# Fitting a minibinder to a bacterial cytochrome c

How could a small helical protein hold on to a surface that mixed aromatic rings, charged side chains and exposed backbone? Rings favor nonpolar company, while polar groups resist burial without a partner. That was the problem posed by this site on cytochrome c from Spartinivicinus.

The target sequence: MNKLYFTICTLAACTTTQSSLAEDFSNTIKQRQQTFKAIEAFIDDFEKPISNIEWEIINKKISELAKLTHQLPELFPPGSSEDSKSKEKIWDSKQDFNHRLAELNNAFNNMQQASLEKKWQLLTENYKIAKNSCNSCHRKYRSLW

The starting 75-residue minibinder: SPAEEKRAKLLEQGPRMAYIILGEEDPDFSEDNPESRAEAVRIVEEFMAEHPEEAENDLEKAEGLFLQRLFRLAQ

The binder's helix 1 lay along target Q121, T124, E125 and K128, while its helix 4 met target W120 and the stretch from F46 to I50. Every swap was made in the binder, and each mutant was built on the running best. All structures and binding effects came from computation, not measurement.

## P15T

Benchmarked against the running best, here the starting design, P15T ranked higher for predicted binding and was kept. Neither side chain touched the target steadily, but binder M17 gained contact with target W120. Proline lacks a backbone amide hydrogen, so replacing it may have let helix 1 settle better.

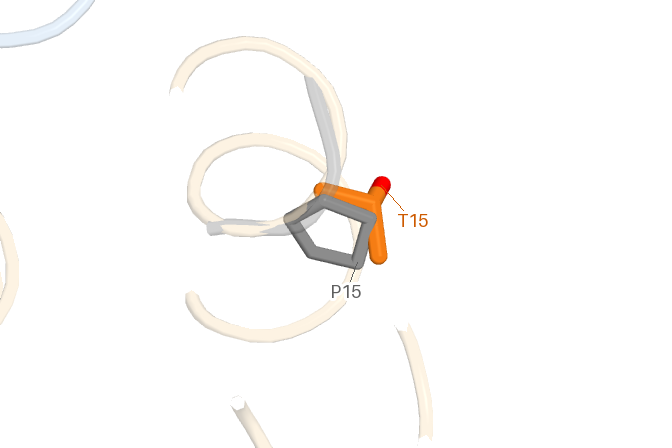
P15T, with no target residue near enough to draw; close-ups show old side chains in gray, new ones in orange and target residues in blue. Dashes in these pictures mark polar contacts in a single prediction; the discussion ignores those that don't recur across predictions.

## E63Q

Predicted affinity after E63Q stood below that of the running best, so we moved on without it. Both side chains rested against target W120 from helix 4. The swap removed a negative charge, but the contacts did not explain the loss.

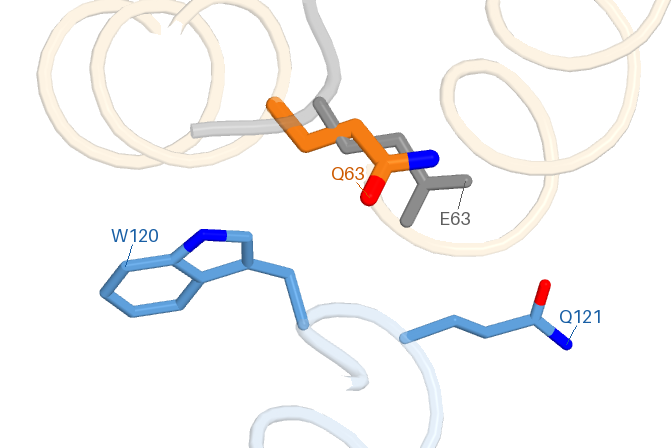
E63Q beside target W120 and Q121.

## Q68R

In our computational screen, Q68R was predicted to leave binding about unchanged, and it was not kept. In helix 4, glutamine had hydrogen-bonded to the backbone of target I50 and S51. Arginine retained the S51 bond, lost the I50 bond and reached target I53, apparently an even trade.

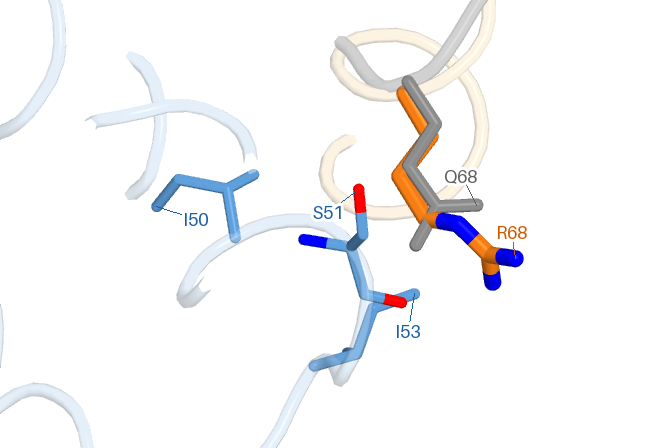
Q68R beside target I50, S51 and I53.

## R16M, I21T and E24M

Against the running best, this mutant ranked far lower for predicted binding and was discarded. It could not be placed reliably on the target. In helix 1, R16 had touched target Q121, I21 had touched T124, and E24 had formed salt bridges with K128 and K131. Two charges and some nonpolar surface vanished together, so no single swap could be blamed.

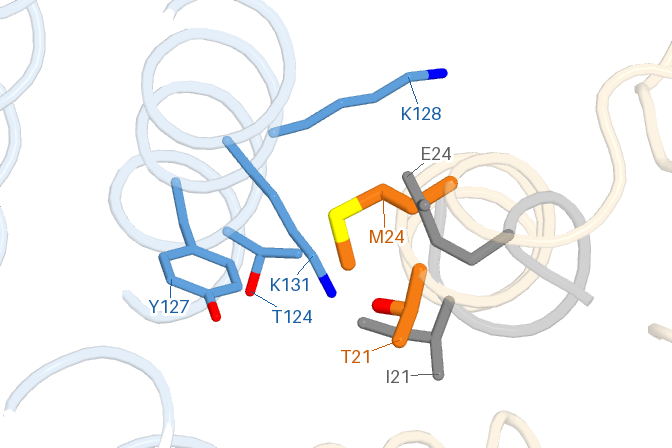
E24M and I21T near target T124, Y127, K128 and K131.

## E24D, E63Q and Q68R

Predicted affinity after these swaps stood above that of the running best, and all three were carried forward. The shorter D24 preserved the salt bridges to target K128 and K131. Q63 stayed against target W120, although binder M17 left it, and R68 engaged target S51 and I53.

Remember that E63Q alone had hurt and Q68R alone had been neutral. Either E24D or the combination might explain the gain, but E24D was never tested alone.

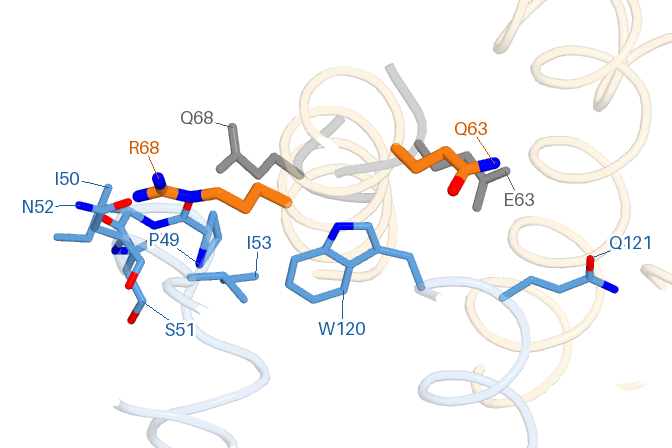
Q68R and E63Q with target I50, S51, I53 and W120.

## I20S

Our screen predicted that I20S would greatly weaken binding, and isoleucine stayed. From helix 1, I20 had nestled against target T124, E125 and K128, whereas the mutant had no dependable binding mode. Even polar residues offer carbon surfaces, and serine was probably too small and polar to cover them.

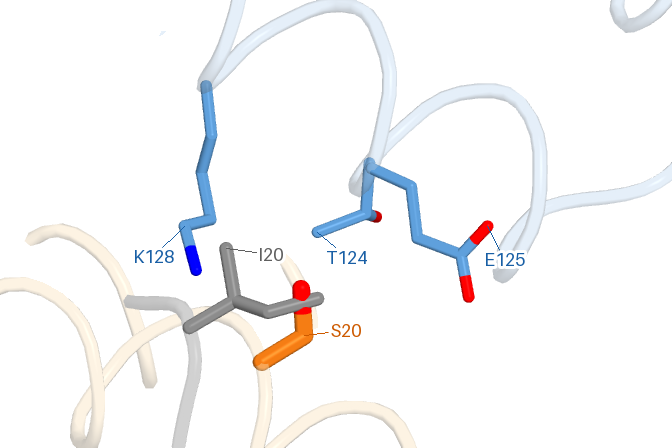
I20S facing target T124, E125 and K128.

## R68P, F71Y and R72M

Benchmarked against the running best, this mutant ranked far lower for predicted binding and was dropped. Its position on the target was uncertain. Previously, R68 had bonded to target S51, F71 had leaned on F46 and E47, and R72 had touched P49. Proline could have distorted helix 4, though the other swaps remained suspects.

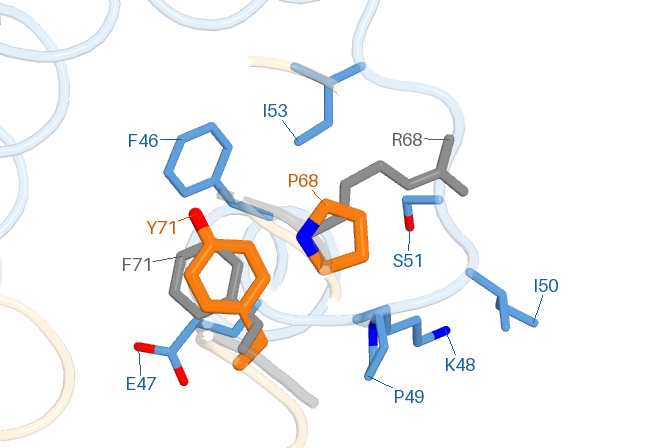
F71Y and R68P, overlaid on the earlier design's pose, near target F46, E47, P49 and S51.

## D24M, D26N and N33D

Predicted affinity after these swaps stood roughly level with that of the running best, which remained in place. M24 gave up the salt bridges but lay against target Y127, K128 and K131, so nonpolar contact may have compensated. Binder loop positions 26 and 33 made no steady target contact. Meanwhile, binder E60 left target K118 and gained a hydrogen bond to W120.

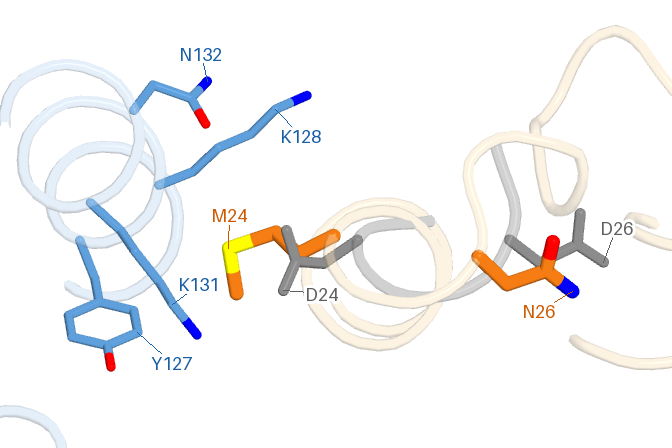
D24M and D26N, with target Y127, K128, K131 and N132.

## R68N

In the screen, R68N was predicted to weaken binding, and it was set aside. Asparagine bonded to the backbone of target I50 and touched P49, giving up arginine's contacts with S51 and I53. Binder D24 also fitted less closely against target K128. Shorter than either glutamine or arginine, asparagine perhaps lacked the reach for this loop.

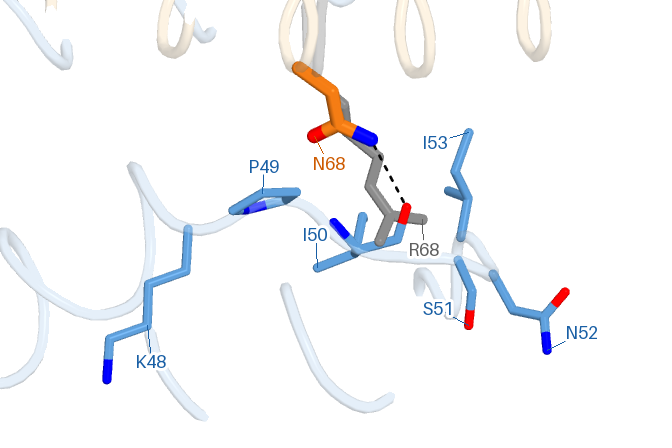
R68N along the target loop from P49 to I53.

## Q63K

Compared with the running best, Q63K ranked far lower for predicted binding and was rejected. Glutamine had rested on target W120, but with lysine no convincing complex emerged. Together with E63Q, this suggested that the position fared worse as its charge became more positive.

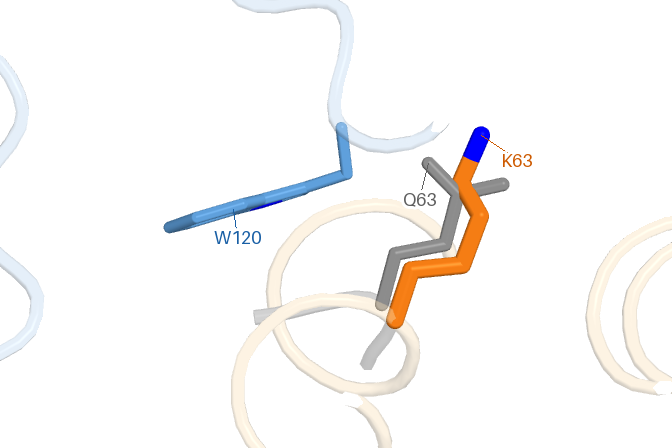
Q63K beside target W120.

## Q13A, D26N and R72K

Predicted affinity after these swaps stood above that of the running best, and this mutant took its place. A13 in helix 1 still touched target Q121, K72 still touched target P49, and binder N26 made no steady contact. Binder I21 gained target Y127, while D24 lost its K131 salt bridge and some contact with K128. Smaller side chains may have eased the fit, but no swap was isolated.

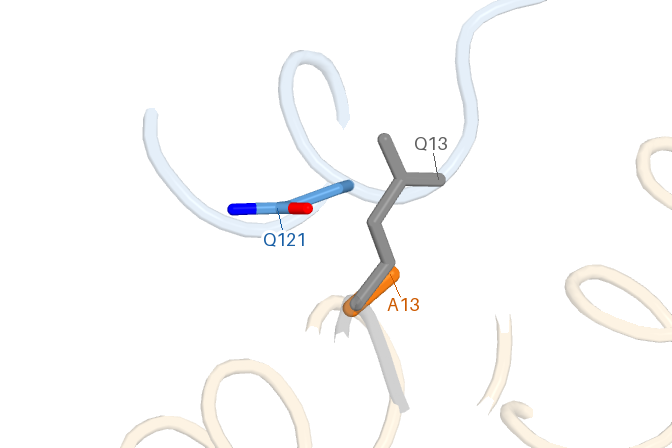
Q13A beside target Q121.

## A13F, E60L and K72M

Our screen predicted much weaker binding for this mutant, so it went no further. No trustworthy arrangement was found. In helix 4, E60 had touched target K118 and hydrogen-bonded to W55 and, through backbone, to W120. Leucine's side chain could not make such bonds. Added bulk near target Q121 or the lost charge near P49 might also have mattered.

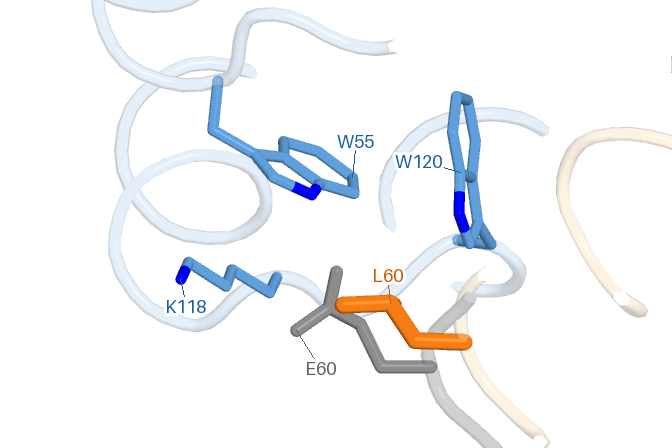
E60L among target W55, K118 and W120.

## R16L, A55V and Q63E

Benchmarked against the running best, this mutant ranked far lower for predicted binding and was abandoned. The binder shifted, and L16 only grazed target K128, whereas arginine had met Q121. Binder I21 and F71 lost target Y127, and R68 lost I53. Binder position 55, in helix 3, had no steady contact either way, and E63 remained on target W120. Glutamate had been favored there earlier, which cast suspicion on the other swaps.

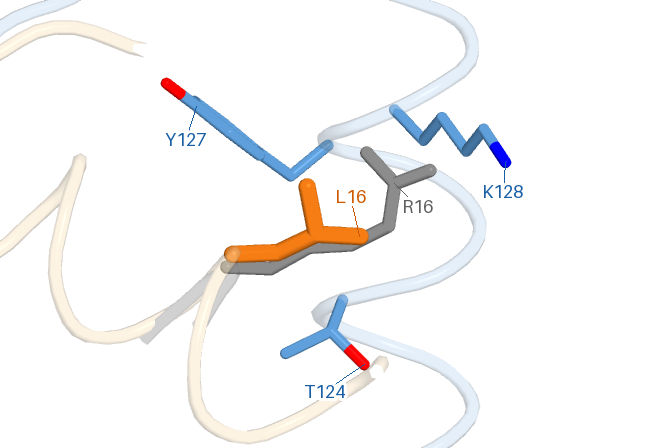
R16L near target T124, Y127 and K128, with the old binder overlaid on the new pose.

## A13R, F71Y and Q75Y

Predicted affinity after these swaps stood far below that of the running best, and none was kept. The model could not settle on a placement. A13 had touched target Q121, F71 had sat among F46, E47, P49 and Y127, and the binder's terminal Q75 had touched P49. Each replacement was larger, making crowding plausible.

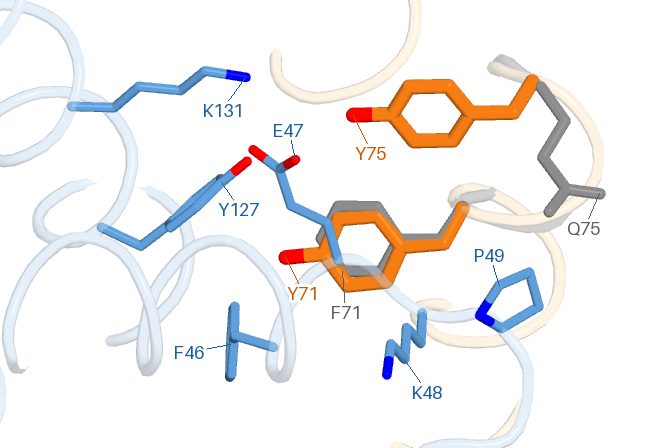
F71Y and Q75Y, overlaid on the earlier design's pose, near target F46, E47, P49 and Y127.

## D24N, R68Y and F71W

In our screen, these swaps were predicted to weaken binding sharply, and we left them behind. The docking was unresolved. D24N removed the charge paired with target K128, R68Y replaced a hydrogen-bond donor to the I50 and S51 backbone, and F71W enlarged a well-surrounded ring. Their separate costs were unknown.

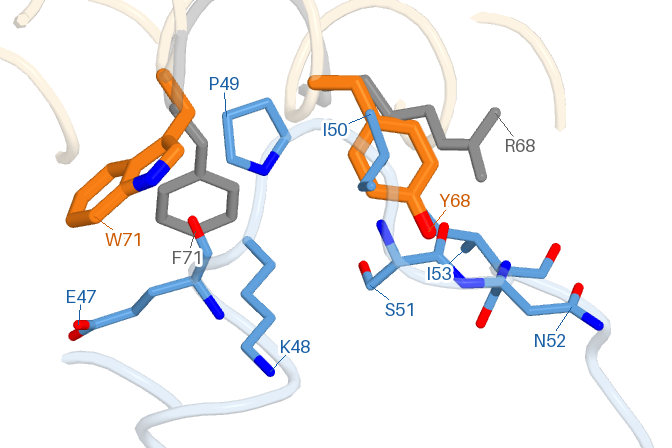
R68Y and F71W, overlaid on the earlier design's pose, along target E47 to I53.

## D24E, E60Q and R68Q

Against the running best, this mutant ranked far lower for predicted binding and was not adopted. E24 merely brushed target K128 and N132, without the salt bridge. Q60 lost target W55 but bonded to the K118 backbone, and Q68 lost S51 and I53 while keeping its I50 bond. Binder A13, I21 and K72 also lost contacts. Two swaps restored starting residues, so either E60Q or the changed context could have been responsible.

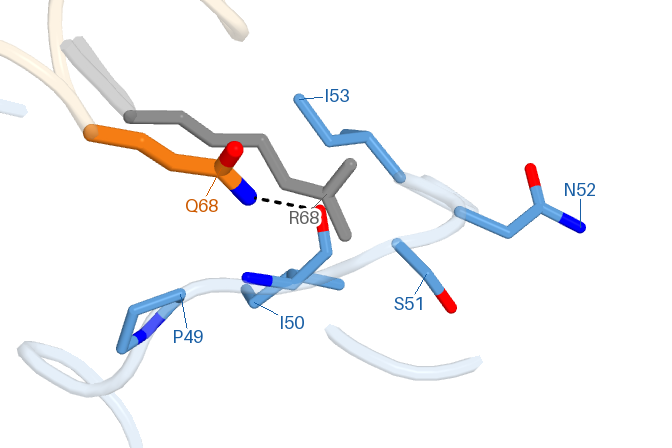
R68Q along the target loop from P49 to I53.

## What this target asked of a binder

The overall best carried Q13A, P15T, E24D, D26N, E63Q, Q68R and R72K. It was predicted to bind far better than the start, with a confidently modelled interface.

Its sequence: SPAEEKRAKLLEAGTRMAYIILGDENPDFSEDNPESRAEAVRIVEEFMAEHPEEAENDLEKAQGLFLRRLFKLAQ

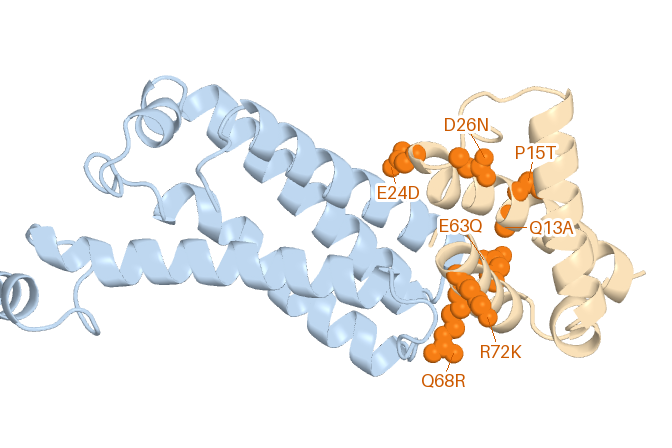
The final complex, with the target pale blue, the binder pale orange and side chains differing from the start as orange spheres.

In binder helix 1, the predictions favored threonine over proline at 15 and nonpolar bulk at 20, supported by M17 and I21 around target T124. Alanine sufficed at 13, and R16 stayed against target Q121. Position 24 suited aspartate near target K128, though methionine was tolerated in one combination.

In helix 4, they favored E60 by target W55, glutamate or glutamine at 63 beside W120, and a long hydrogen-bond donor at 68 for the target loop. L67 and F71 covered the target's aromatic rings, with K72 against target P49.

The clearest things to avoid were serine at binder position 20, lysine at 63 and, less severely, asparagine at 68. The predictions also disfavored enlarging 13 or 71 and replacing 16 or 60, although that evidence came only from combined swaps.